Client: The target is 8-oxo-dGTP diphosphatase from Actinomycetes.

Target sequence: MTWATCDHGHAHWGRRGAAGLLLAEEGRVLLQLRARWVHRGGTWSIPGGARERGESGVQAALREANEELGLTAHAVDVRGSSTASCGGWTYETVLAVPTRQLDLHDHAESDGHRWVPLAEVEALPLHPSFRTAWSAPGSTIVAFVADSSGTP

Starting binder: NNSLNEKLEKLPPDFREDVLRMIVYMAEDYERSGGRLSEDQREYHVRFLGELARDLGHDSRRDPIAVEVDGVVYIFEVDEKRNRLTAYIYR

Backbone model:
Amino acid sequence: MTWATCDHGHAHWGRRGAAGLLLAEEGRVLLQLRARWVHRGGTWSIPGGARERGESGVQAALREANEELGLTAHAVDVRGSSTASCGGWTYETVLAVPTRQLDLHDHAESDGHRWVPLAEVEALPLHPSFRTAWSAPGSTIVAFVADSSGTP
Amino acid sequence: NNSLNEKLEKLPPDFREDVLRMIVYMAEDYERSGGRLSEDQREYHVRFLGELARDLGHDSRRDPIAVEVDGVVYIFEVDEKRNRLTAYIYR
């Protein structure tokens, strides 16, 4: 776990930026509850973390989802991404949909996962980085989840 | 000076507060459990402390990690190779 200071003077975890996997289906988003004994424990977020050397945002998001929830990359279809930046530091939200029923299980750093309806997301205690991305004016993330209402 | 406080003071305030909160939680969890952290908690805390020390230029193999918060001193002895952690709180 490393950190970097962006050009605005804010510190962020992940020298190479971070990425997370946002799965949407039927107007819901898959969120995980961070174990209480980890950094920012007790908050909800998408699976994700710092990018490793040589990793794309998609690779990082899929690796983190596998590590945290056992997700296999072939069970999802990546549809795009939304990148937020702060002074050169980036967070990439990788937008995806399931291609099959997911077989997920919480690993040690996850205290559970839920498919959360769009209208209920902001009522949860959200990880600050995820809240920022979710609440951003004109967020493509919220629209992506909303548009998944017609996805089979 | 083995204390990390000077190095932590150079961080943005909200980030420093987040790190200090985690330091306090880890030491208190250790004390509350009587040193009987779960394997997963111990591995996470050992990794967190080791990585934090390296990012701040502190050699945790040579010197314990010491941080003062509100007059309380928190000290960690970390052995990453053996996955061992001991915490002390001096109130």

Consultant: Every structure and outcome here is a computed prediction, with nothing measured experimentally.

Client: What happens with F to L at position 15 and E to M at position 51 of the binder?

Consultant: The modelled interaction gets weaker, so the starting design remains the template. F15, in the binder's second helix, lies against the target's W3, A11 and W13, while E51, in the third, hydrogen-bonds to the backbone of target M1. The variant has no reliable placement, leaving its contacts unknown.

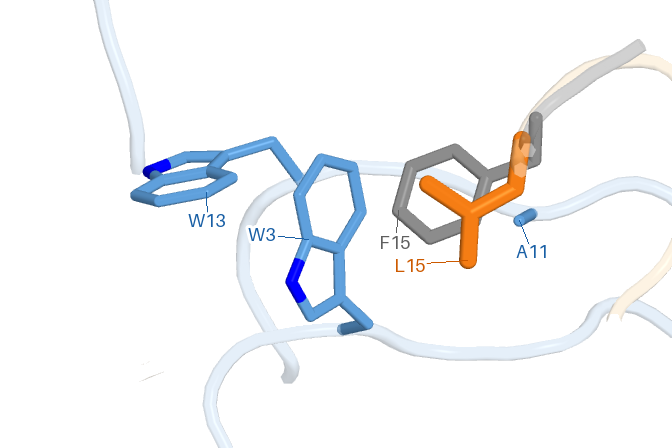
F to L at position 15, with the old side chain gray, the new one orange, and target W3, A11 and W13 blue. The close-ups each come from a single predicted structure, whose polar contacts are dashed; the discussion ignores those that don't recur across predictions.

Client: And D to S at position 18, in the second helix?

Consultant: This makes the modelled interaction much stronger and becomes the template. Serine keeps the hydrogen bond to target H39 and trades a salt bridge with target R40 for simple contact. Binder F15 and Y25 gain contacts with target H39 and R36, respectively, though these hardly explain so large a gain.

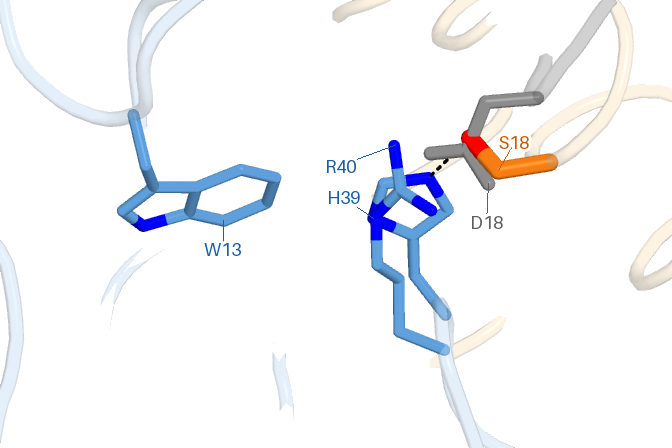
D to S at position 18, with target W13, H39 and R40.

Client: What about S to Y at position 18 with D to Y at position 40?

Consultant: The modelled interaction gets much weaker. The template's S18 meets target H39 and R40, and its third-helix D40 meets target A108. Tyrosine may be too bulky at either spot, but the variant's binding arrangement is uncertain.

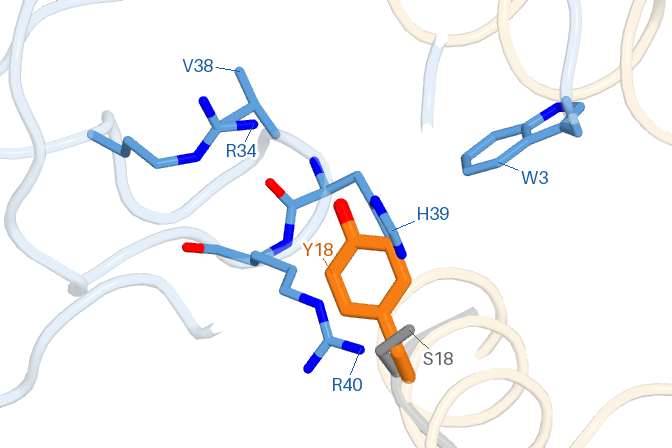
S to Y at position 18, overlaid on the template's pose, with target V38, H39 and R40.

Client: S to D at position 18, plus M to F at position 22?

Consultant: A much stronger modelled interaction makes this the new template. D18 recovers its salt bridge to target R40. F22, a helical turn along, keeps methionine's contacts with target V38 and H39 and adds W37. Only F22 distinguishes this variant from the start, so it accounts for that overall gain, probably by covering the target loop better.

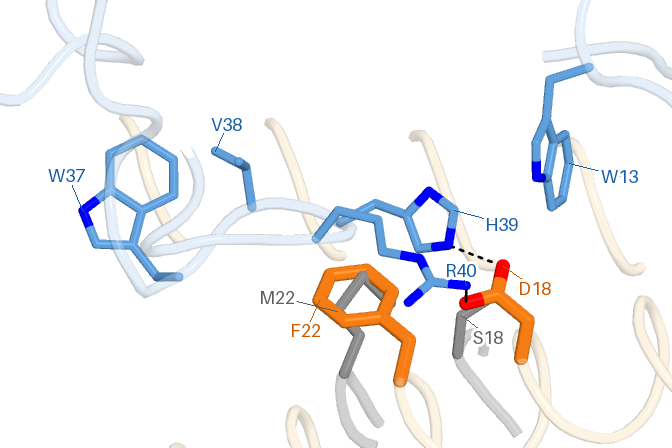
S to D at position 18 and M to F at position 22, with target W37, V38, H39 and R40.

Client: How do F to H at position 15 and L to Q at position 52 fare?

Consultant: They weaken the modelled interaction. H15 keeps target W3 and A11 but loses W13, and third-helix Q52 hydrogen-bonds to target W3 where leucine rested against it. Binder L11, P12 and V19 also lose contacts, suggesting this patch prefers nonpolar partners.

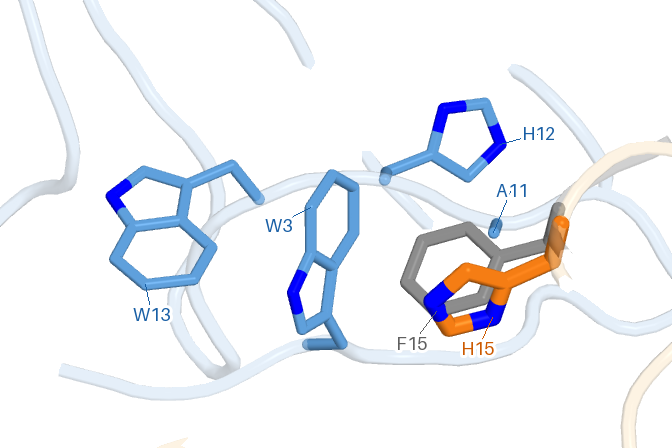
F to H at position 15, with target W3, A11 and W13.

Client: D to Y at position 18 and F to I at position 48?

Consultant: The modelled interaction becomes far weaker, with no dependable arrangement. The mutations remove the charge paired with target R40 and the third-helix ring touching target M1, W13 and H39. Either could be responsible.

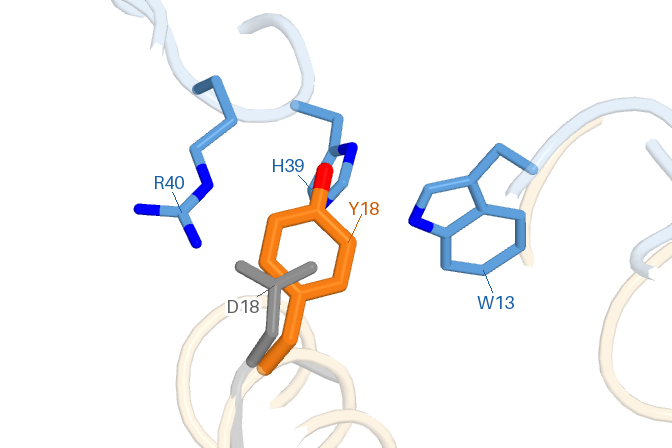
D to Y at position 18, overlaid on the template's pose, with target W13, H39 and R40.

Client: What of Y to T at position 44 with L to V at position 52?

Consultant: That pair leaves the modelled interaction much weaker. Third-helix Y44 contacts target W37, V38 and E109 and hydrogen-bonds to the H39 backbone, while L52 touches target W3. Shorter side chains may fail to reach, though the new contacts are unresolved.

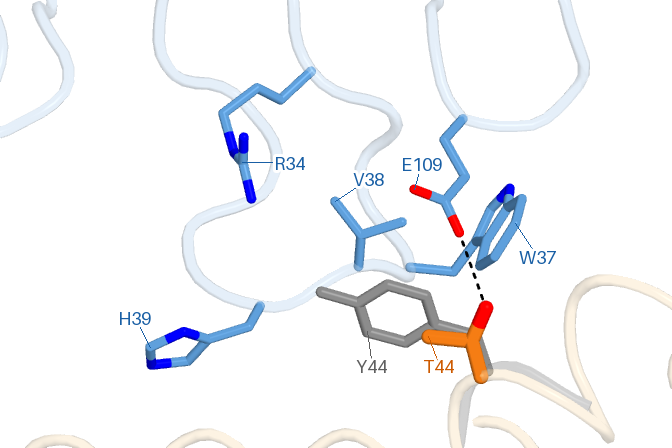
Y to T at position 44, with target W37, V38, H39 and E109.

Client: And D to W at position 55, in the third helix?

Consultant: The modelled interaction weakens. Tryptophan keeps aspartate's contact with target W3, bonds to its backbone and reaches target A11. However, binder L11 loses target W3, and binder F15 and V19 lose target W13, so the large ring may disturb its neighbours.

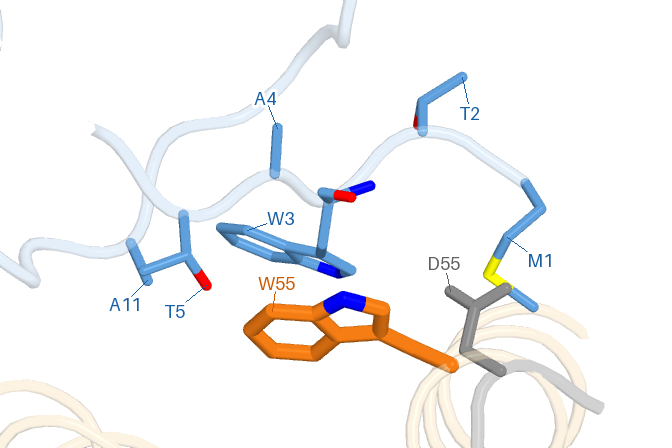
D to W at position 55, with target W3 and A11.

Client: Y to D at position 25 and F to L at position 48?

Consultant: Here the modelled interaction is much weaker. Second-helix Y25 lies against target W37 and hydrogen-bonds to the R36 backbone, whereas aspartate makes no lasting contact. L48 only grazes target W13, where phenylalanine spans M1, W13 and H39. Both rings may matter.

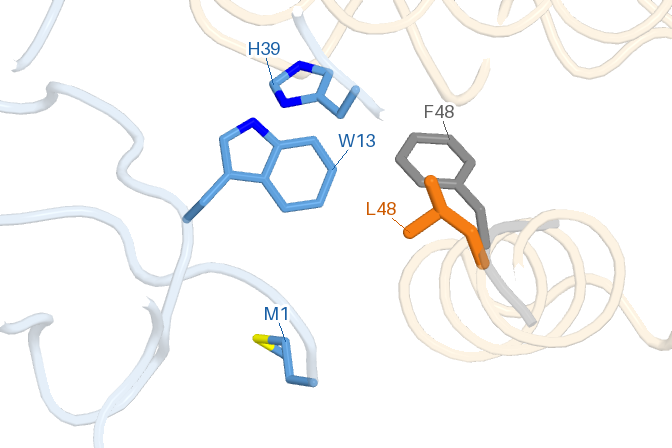
F to L at position 48, with target M1, W13 and H39.

Client: What follows from F to M at position 22 and D to H at position 55?

Consultant: A far weaker modelled interaction, without a trustworthy placement. Methionine undoes the beneficial ring against target W37, V38 and H39, a likely cause. Histidine's effect beside target W3 cannot be separated out.

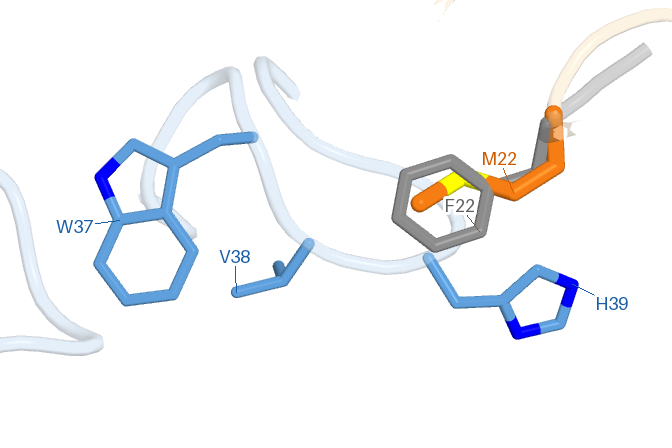
F to M at position 22, with target W37, V38 and H39.

Client: D to I at position 40 with L to I at position 52?

Consultant: The modelled interaction gets weaker. I40 touches target W37 and A108 just as aspartate does, while I52 shifts from target W3 to W13. Losing that W3 contact may be the cost.

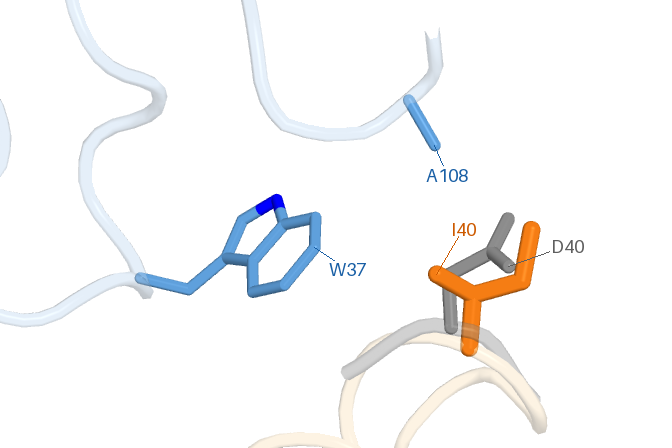
D to I at position 40, with target W37 and A108.

Client: How about D to S at position 18 and F to I at position 22?

Consultant: Together they make the modelled interaction much weaker, and the new contacts cannot be trusted. Serine is favorable alongside M22, so suspicion falls on isoleucine, which may cover target W37, V38 and H39 less well than a flat ring.

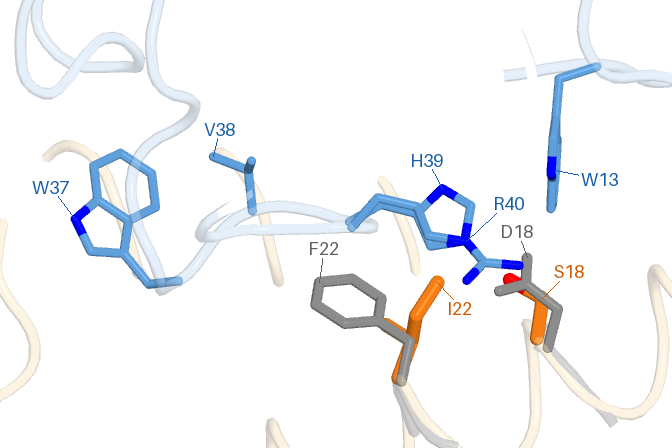
F to I at position 22 and D to S at position 18, overlaid on the template's pose, with target W37, V38, H39 and R40.

Client: Q to L at position 41 and R to N at position 47, both in the third helix?

Consultant: The modelled interaction weakens sharply. The template's Q41 touches target W37, and its R47 forms a salt bridge with target E109. Neutral asparagine cannot replace that charge, but with no reliable structure the cause stays open.

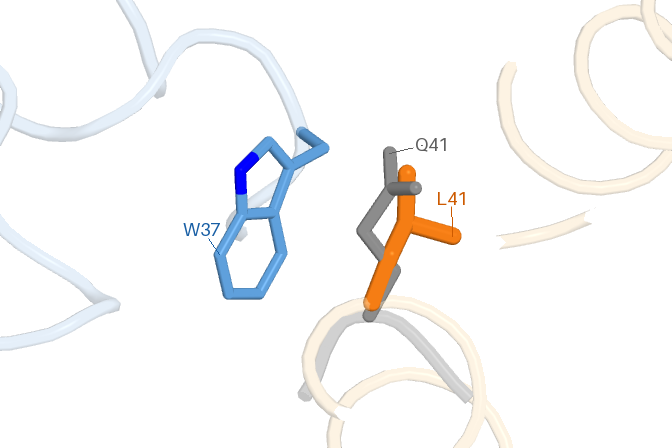
Q to L at position 41, with target W37.

Client: And F to D at position 15 with E to R at position 51?

Consultant: These give a much weaker modelled interaction. D15 loses both target tryptophans, W3 and W13, and only brushes A11. R51 leaves target M1 for W13. Charge probably suits this aromatic patch less well than phenylalanine does.

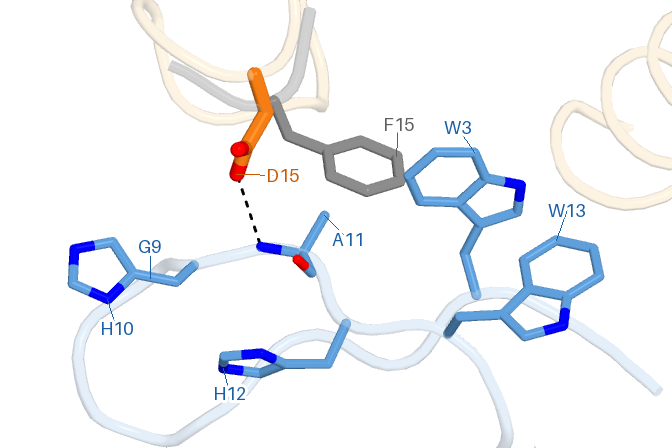
F to D at position 15, with target W3, A11 and W13.

Client: D to S at position 18 and Y to I at position 25?

Consultant: The modelled interaction comes out weaker. S18 keeps its hydrogen bond to target H39 but lacks the R40 salt bridge. I25 loses tyrosine's contact with target W37 and its bond to the R36 backbone, perhaps outweighing a new salt bridge from binder D29 to target R36.

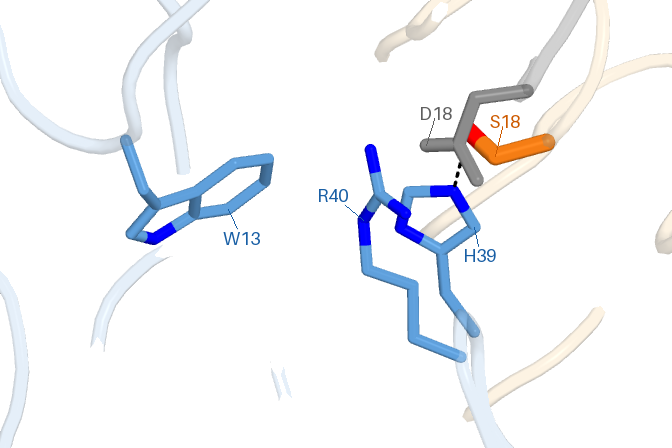
D to S at position 18, with target W13, H39 and R40.

Client: What does E to D at position 51 do?

Consultant: It leaves the modelled interaction essentially unchanged, and the template keeps E51. Both acids touch target M1 and hydrogen-bond to its backbone, so either length seems adequate.

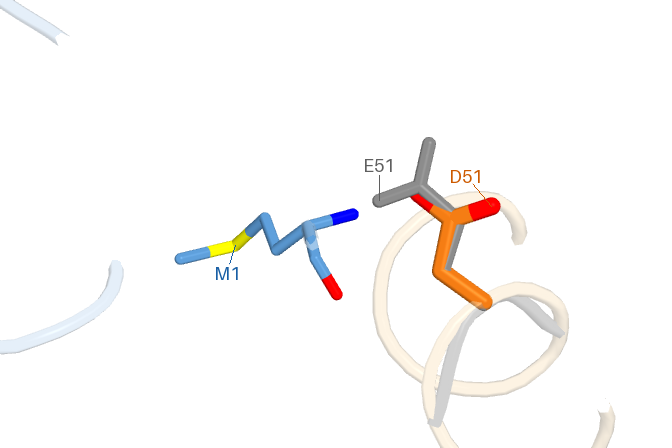
E to D at position 51, with target M1.

Client: F to Y at position 22 and L to K at position 52?

Consultant: The modelled interaction gets far weaker. Y22 retains target V38 and H39 but loses W37, and K52 moves from target W3 to W13. Added polarity at either nonpolar contact could be to blame.

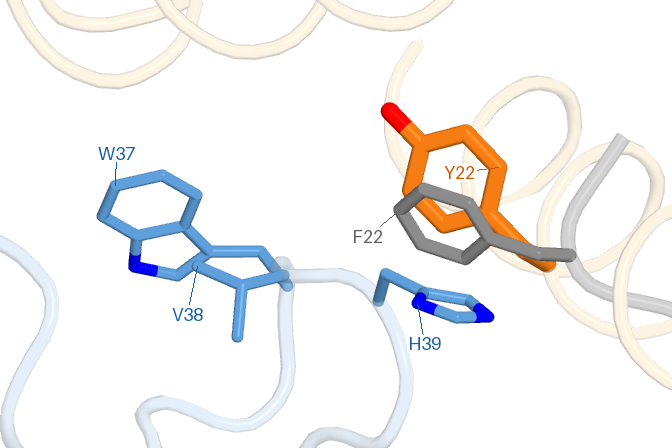
F to Y at position 22, with target W37, V38 and H39.

Client: What about D to F at position 29 with D to E at position 55?

Consultant: The modelled interaction gets stronger, and both mutations enter the template. Second-helix F29 rests against target W37, which aspartate scarcely reaches. The longer E55 keeps target W3, adds T2 and forms a salt bridge with target R15. Either mutation, or both, could supply the gain.

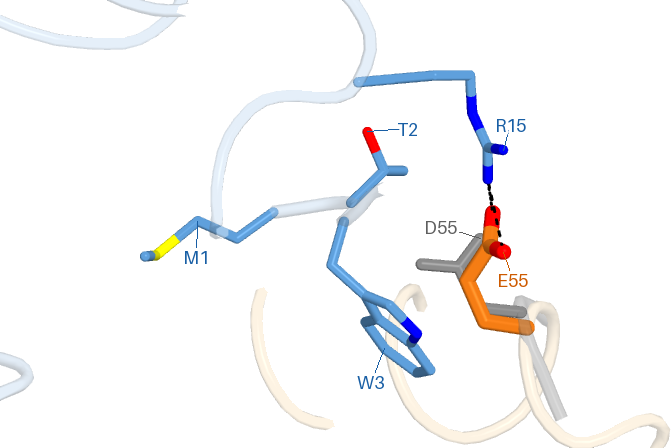
D to E at position 55, with target T2, W3 and R15.

Client: Which design is best overall?

Consultant: That variant, whose modelled interaction is much stronger than the start's. It carries M to F at position 22, D to F at position 29 and D to E at position 55.

Its sequence: NNSLNEKLEKLPPDFREDVLRFIVYMAEFYERSGGRLSEDQREYHVRFLGELARELGHDSRRDPIAVEVDGVVYIFEVDEKRNRLTAYIYR

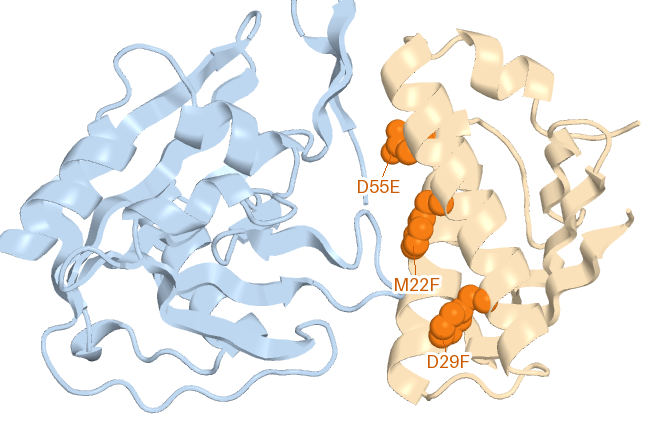
The final complex, with the target pale blue, the binder pale orange and side chains differing from the start as orange spheres.

Client: So what does this target want from a binder?

Consultant: The predictions favor two helices covering two aromatic patches. Against the target loop from R36 to R40, they favor binder rings at F22, Y25, F29 and Y44, with the clearest evidence for F22. Binder position 18 suits a small hydrogen-bonding partner for target H39, either aspartate or serine.

Around target W3 and W13, they favor the binder's nonpolar F15, F48 and L52, bordered by either acid at position 51 and a glutamate at 55 that reaches target R15.

They disfavor shrinking those rings, adding polarity at binder positions 15, 22 or 52, placing bulky rings at 18 or 55, and replacing Q41 and R47 together. Most of these cautions come from paired mutations, so individual effects remain inferences.